User: The target is a metallopeptidase family protein from Opitutaceae: MTLNDLRKIAAAEISATIAELSPPLRPHAERIPVLCHDHPSPEILGAEFEPDILGLFVGPAHGDSIGDEVGPPTQILLFLSNLWDYAEHDRETFLDEVHITYLHELGHYFGWDEDDLAERDLD

The starting binder is a nanobody: QVQLQESGGGLVQPGGSLRLSCAASGSISSIKDLGWYRQPPGKQREWVATILNENFIDYADSVKGRFAISRDNAKNTVYLQMNDLKPEDTAVYYCNAGLLIDQSWGQGTQVTVSS

Co-folded model of the target and the binder:
């Protein structure tokens, strides 16, 4: 599987996941860009994150103030090579993990913390 | 595997009230997230209300201010309180997953608002 192959199947899985969302959530998800990278860059990682993270929610959450924006815009990042390695190079496991990781990061947009996400089997 | 069962429907006069219930069984997890849907006679199924934990509650415009969704964790049940009912609220009401829509639907519970 090439990186371009992983991008294609991940994009299809994300689209299917968005289509499965309940009606009040879907418009929110459709407006949030999902950016698929190979690996997290040093700028994304800073001192805070491990290089093997699977995804990241960046920017303001739902209902947060966006008046004086100094930080990044709202977006979801997926790290495809990390997801592929986590799935042990199994296509079905990779797609399941893309689904779960996308929902995890989208959950942060709706204000769920890690305990909330764990209760929903999104950890 | 979680099974959802709707109840509480009935015949009521315009302006009246009903409370619908959706109960989960077969799982140790509480119902945290739920959506209510309805299918009026001869029309397509439409979304009514959703609760995702305490932090996200939303309603279709046609029911805002009249319907209220709530959860009872002790009973593993989500309720839809329907007040000031109107004839256009006549429908079969269904519950389904709140975050992701499950493609399988139960029988629902009939609500009929008639003068």
């Amino acid at each position: 599987m090439t990186l371009n192959d992983l991008r294609k199947i991940a994009a299809a899985e994300i689209s299917a996941t968005i289509a499965e969302l309940s009606p009040p959530l879907r418009p929110h998800a459709e407006r949030i860009p999902v950016l698929c990278h190979d690996h997290p860059s040093p700028e994304i990682l800073g001192a805070e994150f491990e290089p093997d993270i699977l995804g990241l929610f960046v920017g303001p959450a739902h209902g947060d103030s966006i008046g004086d924006e100094v930080g990044p815009p709202t977006q979801i990042l997926l790290f495809l090579s990390n997801l592929w390695d986590y799935a042990e190079h199994d296509r079905e496991t990779f797609l399941d993990e893309v689904h779960i990781t996308y929902l995890h990061e989208l959950g942060h947009y709706f204000g769920w913390d890690e305990d909330d996400l764990a209760e929903r089997d999104l950890d | 595997q979680v099974q959802l069962q709707e109840s509480g429907g009935g015949l009521v006069q315009p302006g009246g009230s009903l409370r619908l219930s959706c109960a989960a069984s077969g799982s140790i997890s509480s119902i945290k997230d739920l959506g209510w849907y309805r299918q009026p006679p001869g029309k397509q199924r439409e979304w009514v209300a959703t609760i995702l934990n305490e932090n996200f509650i939303d309603y279709a415009d046609s029911v805002k201010g009249r319907f209220a969704i709530s959860r009872d964790n002790a009973k593993n049940t989500v309720y839809l309180q329907m007040n000031d009912l109107k004839p256009e609220d006549t429908a079969v009401y269904y519950c389904n997953a709140g975050l992701l829509i499950d493609q399988s639907w139960g029988q629902g519970t009939q609500v009929t608002v008639s003068s």

Where do they meet?

Expert: The site includes the target's stretch from Glu20 to Leu25, hydrophobic Leu103, Phe110 and Trp112, and charged Glu119 and Arg120. The nanobody's CDR3 loop pairs with the first stretch through backbone hydrogen bonds, CDR2 covers hydrophobic surface, and CDR1 supplies salt bridges. Numbering is sequential along each chain, not an antibody scheme. All structures and binding effects here are computed rather than measured.

User: What does Leu99Pro + Ile101Leu do to the binder?

Expert: In CDR3, Leu99 bonds to the backbone of target Ser22 and touches Trp112, while Ile101 bonds to the backbone of target Glu20 and touches Ser22 and Pro23. The variant ranks lower, so the start remains the incumbent, the best design so far. No reliable pose emerges to explain why.

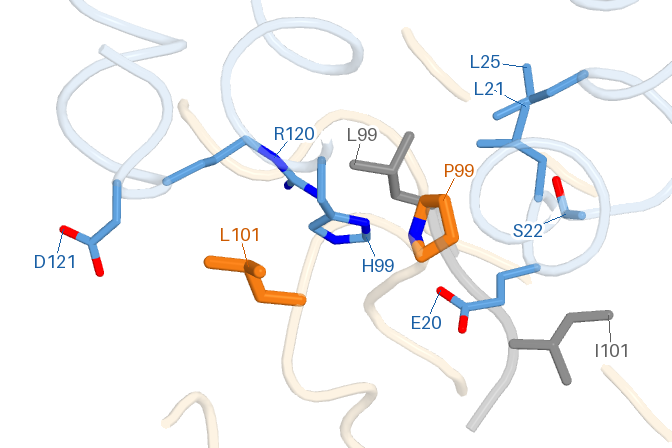
Leu99Pro + Ile101Leu, with old side chains gray, new ones orange, and target residues including Glu20 and Ser22 blue. Here and below, any dashes link polar atoms that lie close in one sampled model; the text goes by what most predictions agree on, which may be fewer bonds.

User: And Leu52Ile + Ile101Arg?

Expert: Leu52 in CDR2 rests on target Leu25 and Trp112, and Ile101 lies along target Glu20, Ser22 and Pro23. This pair is predicted to bind far worse. Its placement is too uncertain to blame either mutation.

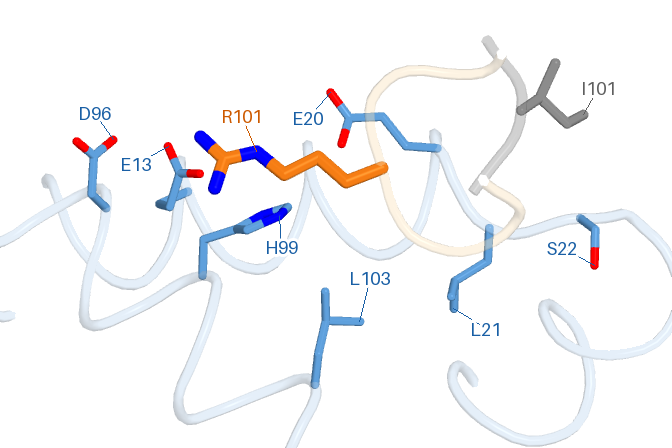
Ile101Arg near target Glu20, Leu21 and Ser22, with the variant laid onto the earlier pose.

User: What about Asp58Ile + Leu99Phe + Ile101Arg?

Expert: Asp58 in CDR2 grazes target Pro24, while Leu99 and Ile101 hold the target backbone at Ser22 and Glu20. The variant ranks far higher and becomes the incumbent. Ile58 meets target Pro24 and His28, Phe99 lies against target Trp112 and Arg120, and both backbone bonds survive. Added hydrophobic contact may outweigh Arg101's proximity to the like-charged target Arg26, though no mutation is isolated.

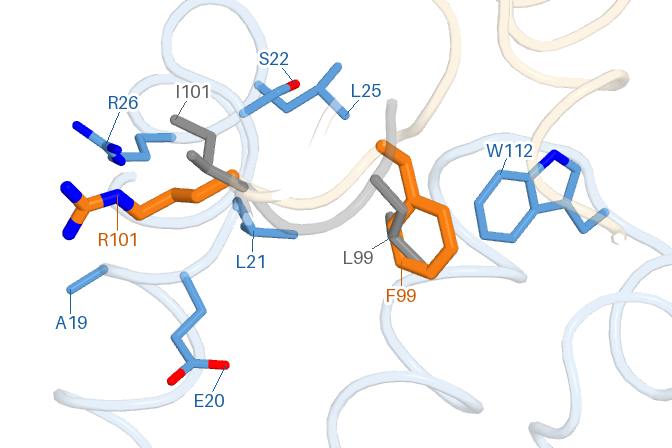
Leu99Phe + Ile101Arg beside target Glu20, Ser22, Arg26 and Trp112.

User: How does Lys32Tyr + Phe99Leu compare?

Expert: Lys32 in CDR1 forms a salt bridge with target Glu119, and Phe99 contacts target Ser22, Trp112 and Arg120. Predicted binding is about the same, so the incumbent stays. Leu99 has no stable contact, but Tyr32 reaches target Trp112, Arg120 and Leu122. One aromatic ring may compensate for losing another.

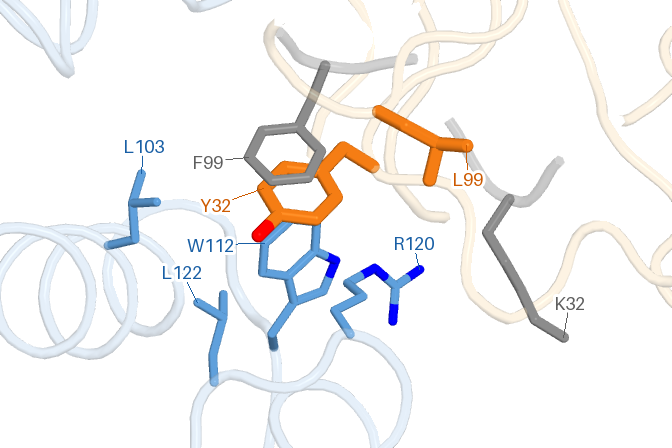
Lys32Tyr + Phe99Leu near target Trp112, Arg120 and Leu122, with the old binder laid onto the new pose.

User: What happens with Thr50Arg + Phe99Met + Leu100Lys?

Expert: Thr50 in CDR2 brushes target Pro24, Phe99 covers target Trp112 and Arg120, and Leu100 touches target Leu21. The combination ranks far lower, with no dependable pose. Placing two positive charges against nonpolar surface could be costly.

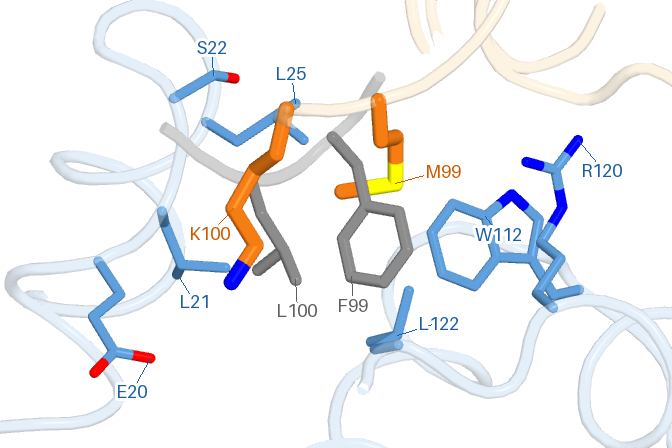
Phe99Met + Leu100Lys with target Leu21, Trp112 and Arg120.

User: And Ser29Ala + Asp33Asn + Phe99Val?

Expert: All three original residues contact target Arg120, Asp33 through a salt bridge from CDR1. Binding is predicted to be far worse. The pose is unresolved, but neutral asparagine cannot form that bridge and valine offers less surface than phenylalanine, so both may contribute.

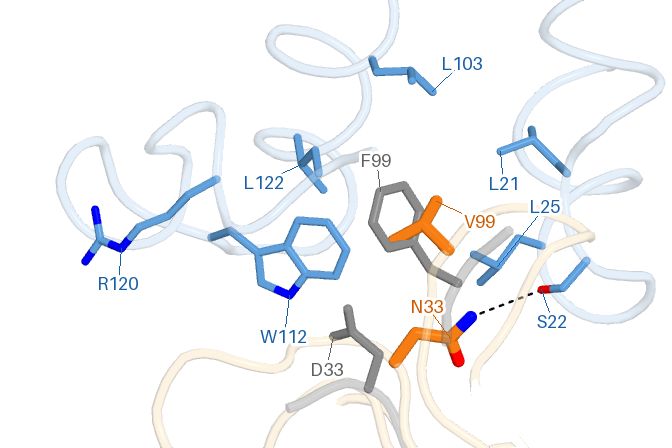
Asp33Asn + Phe99Val with target Ser22, Trp112 and Arg120.

User: How about Asn53Thr + Leu100Phe?

Expert: Asn53 in CDR2 hydrogen-bonds to the backbone of target Phe110, and Leu100 leans on target Leu21. This variant is predicted to bind better, and both mutations carry forward. Thr53 keeps the bond and adds target Gly111, while Phe100 spreads across target Thr17, Glu20, Leu21, His99 and Leu103. Broader packing at either position may explain the gain.

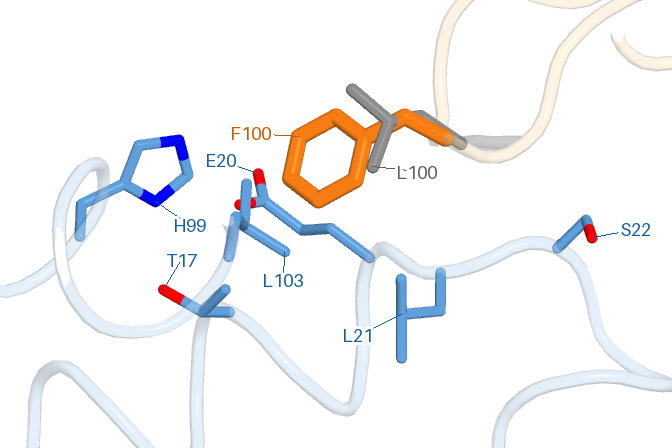
Leu100Phe among target Thr17, Glu20, Leu21, His99 and Leu103.

User: What does Thr50Ile + Phe100Arg do?

Expert: Thr50 only skims target Pro24 and Leu25, whereas Phe100 occupies the patch around target Leu21 and Leu103. The pair ranks far lower. Ile50 settles against target Pro24 and Leu25, but Arg100 makes only glancing contacts, and binder Thr53 loses its hydrogen bond. A flexible, charged side chain probably replaces the ring poorly.

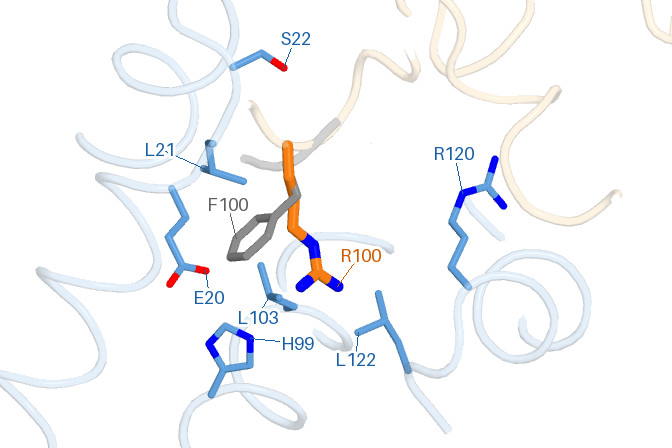
Phe100Arg near target Glu20, Leu21, Leu103 and Arg120.

User: And Ala97Asp + Gly98Ala?

Expert: In CDR3, Ala97 has no lasting target contact, and Gly98 just reaches target Ser22. The variant ranks higher and takes over as incumbent. Asp97 grazes target Ser22, Ala98 makes a backbone hydrogen bond to it, and binder Leu52 gains one to target Trp112. Replacing glycine may steady the loop, although the two mutations' effects cannot be separated.

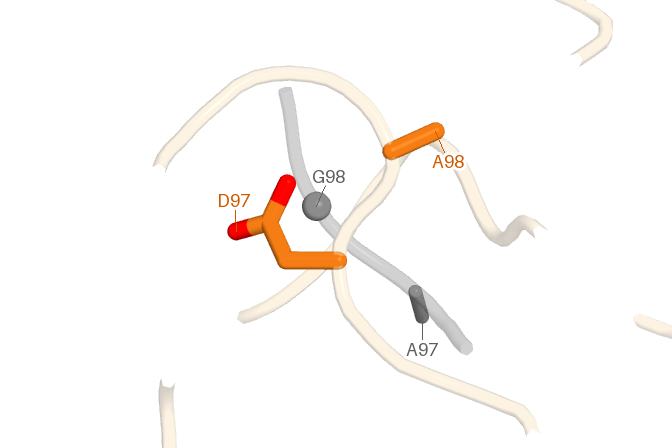
Ala97Asp + Gly98Ala, with no target residue close enough to draw.

User: What comes of Asp33Trp + Leu52Trp + Phe100Asn?

Expert: Asp33 pairs with target Arg120, Leu52 sits against target Leu25, Phe110 and Trp112, and Phe100 now touches target Glu20 and Leu103. The prediction is far worse binding, without a trustworthy pose. Crowding by two tryptophans, the lost charge and the lost phenyl ring are all plausible causes.

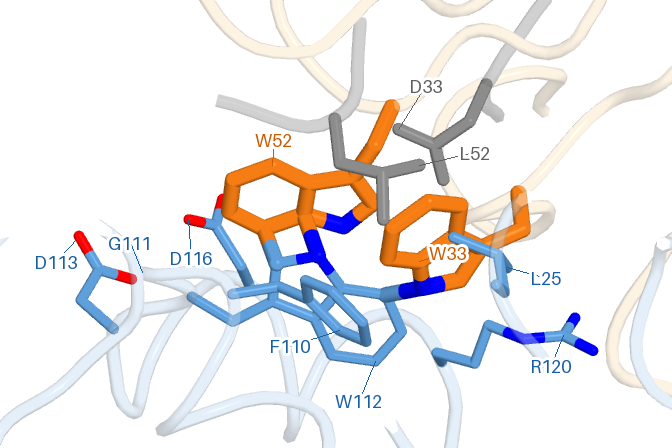
Asp33Trp + Leu52Trp with target Leu25, Phe110, Trp112 and Arg120.

User: How does Phe56Leu + Ile58Phe fare?

Expert: Phe56 in CDR2 spans target Leu25, His28, His62 and Phe110, beside Ile58 on target Pro24 and His28. This variant ranks far below the incumbent. Leu56 retains only target His62 and Phe110, while Phe58 contacts target Pro24, Leu25, His28 and His62. Binder Leu52 and Thr53 lose their hydrogen bonds, suggesting that moving the ring unsettles CDR2.

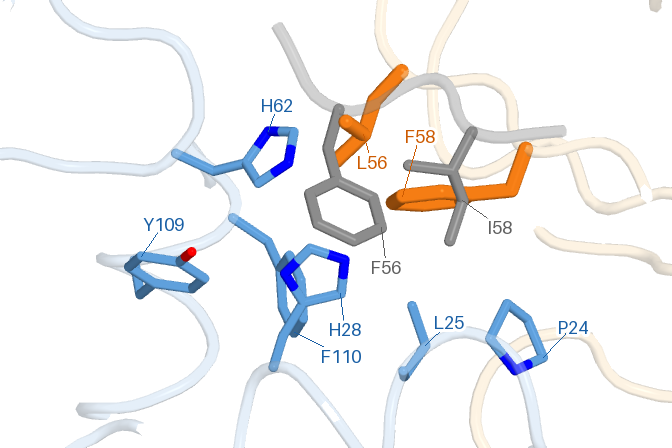
Phe56Leu + Ile58Phe beside target Pro24, Leu25, His28, His62 and Phe110.

User: And Asp33Ala + Arg101Phe?

Expert: Asp33 bridges to target Arg120, and Arg101 bonds to the backbone of target Glu20. Together the mutations are predicted to make binding far worse. The binder shifts, placing Ala33 on target Trp112 and Phe101 on target Glu20, Leu21 and Leu103. The new packing apparently cannot repay the loss of both polar anchors.

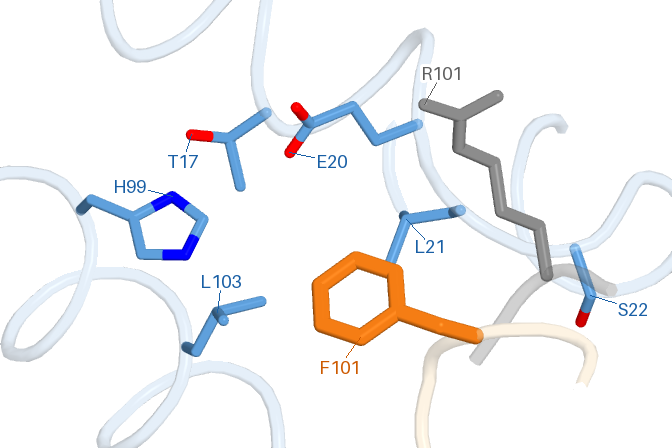
Arg101Phe near target Glu20, Leu21 and Leu103, with the old binder laid onto the new pose.

User: What about Thr53Trp + Phe56Val?

Expert: Thr53 bonds to target Phe110 and touches Gly111 and Trp112, while Phe56 covers target Leu25, His28, His62 and Phe110. The variant ranks far lower and cannot be placed with confidence. Tryptophan lacks threonine's hydroxyl and valine lacks phenylalanine's reach, so either could spoil the fit.

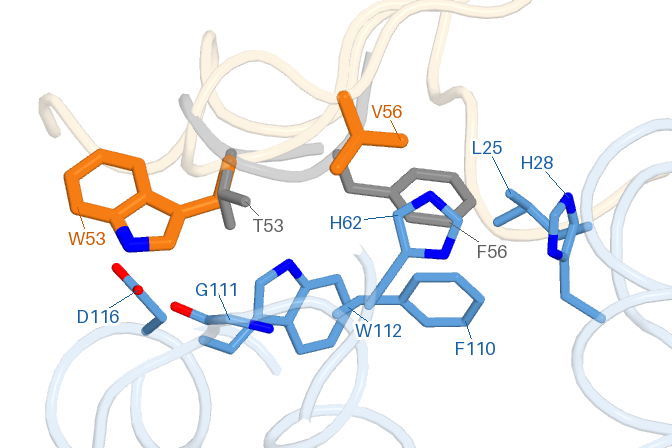
Thr53Trp + Phe56Val with target His28, Phe110, Gly111 and Trp112.

User: What does Asn55Tyr + Phe99Pro give?

Expert: Asn55 in CDR2 brushes target His62. Phe99 now nestles among target Leu21, Leu25, Leu103, Phe110 and Trp112. This pair is predicted to bind far worse. Tyr55 stays peripheral, and Pro99 keeps the backbone bond to target Ser22 but packs against Trp112 alone. Underfilling that hydrophobic pocket is the likely cost.

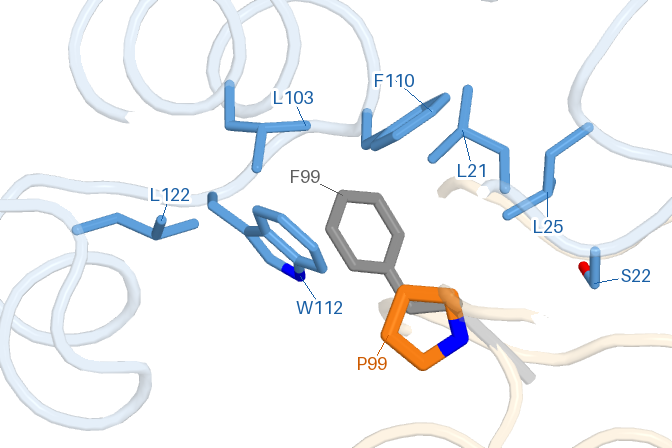
Phe99Pro among target Leu21, Ser22, Leu25, Phe110 and Trp112.

User: And Asp33Gly + Phe99Leu + Phe100Ile?

Expert: Asp33 holds target Arg120, Phe99 fills that pocket, and Phe100 lies on target Glu20 and Leu103. The result ranks far lower. Gly33 makes no persistent contact, Leu99 packs only against target Leu21 and Trp112, and Ile100 only against target Glu20. Leu99 is tolerated alongside Tyr32, but here nothing seems to offset the lost packing and salt bridge.

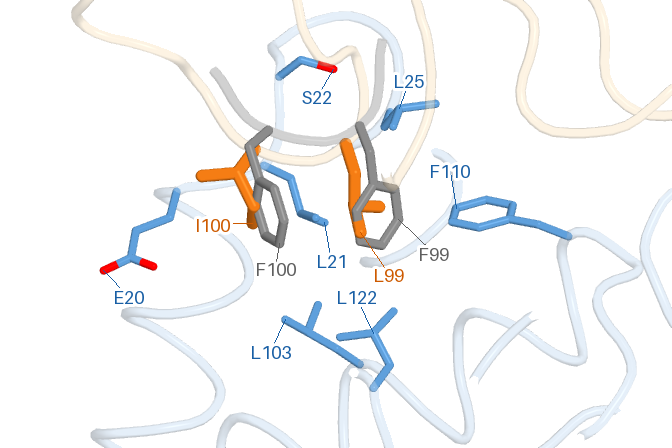
Phe99Leu + Phe100Ile with target Glu20, Leu21, Leu103 and Phe110.

User: How does Asn55Tyr + Arg101Ser compare?

Expert: Asn55 grazes target His62, and Arg101 rests on target Glu20 near Arg26. The ranking is essentially unchanged, and the incumbent stays. Tyr55 skims target His62 and Gly111, while Ser101 keeps the backbone bond to target Glu20, which may matter more than the side chain. Tolerance of Tyr55 here also points toward proline as the problem in Asn55Tyr + Phe99Pro.

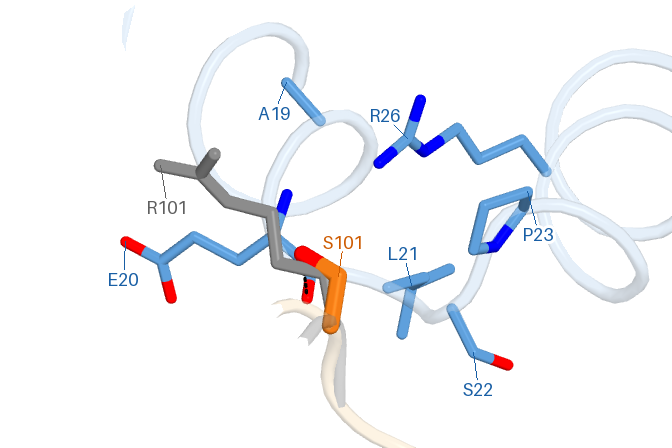
Arg101Ser beside target Glu20, Pro23 and Arg26.

User: Which design is best overall?

Expert: The incumbent carrying Asn53Thr + Asp58Ile + Ala97Asp + Gly98Ala + Leu99Phe + Leu100Phe + Ile101Arg is predicted to bind far better than the start, with a confidently modelled interface. Its sequence is: QVQLQESGGGLVQPGGSLRLSCAASGSISSIKDLGWYRQPPGKQREWVATILTENFIIYADSVKGRFAISRDNAKNTVYLQMNDLKPEDTAVYYCNDAFFRDQSWGQGTQVTVSS

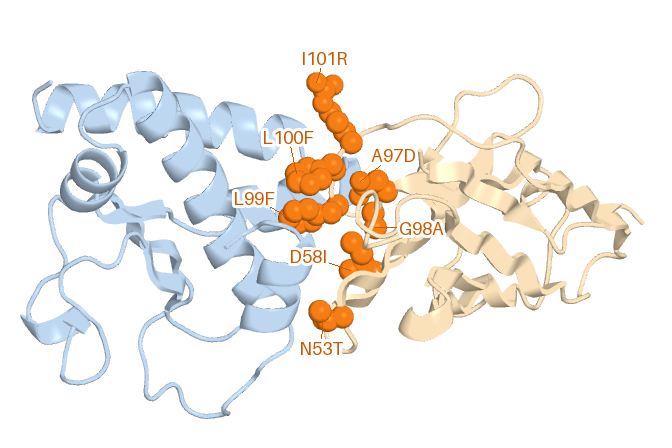
The whole final complex, with the target pale blue, the binder pale orange, and side chains that differ from the start as orange spheres.

User: What does this target want from a binder?

Expert: The predictions favor aromatic packing framed by polar anchors, though each preference is inferred from combined mutations. In CDR3, they favor Phe99 in the pocket lined by target Leu21, Leu25, Phe110 and Trp112, Phe100 against target Glu20 and Leu103, and backbone bonds from binder positions 98, 99 and 101 to target Ser22 and Glu20.

In CDR2, they favor hydrophobic Leu52 and Ile58, an aromatic ring at 56, and a small hydrogen-bonding residue at 53. In CDR1, they favor acidic Asp33 opposite target Arg120, since every variant replacing it ranks far lower.

Binder positions 55 and 101 appear more permissive, provided the backbone pairing holds. The changes to avoid are charged or polar residues at 100, proline at 99, tryptophan at 52 or 53, and shrinking the interface phenylalanines without compensation.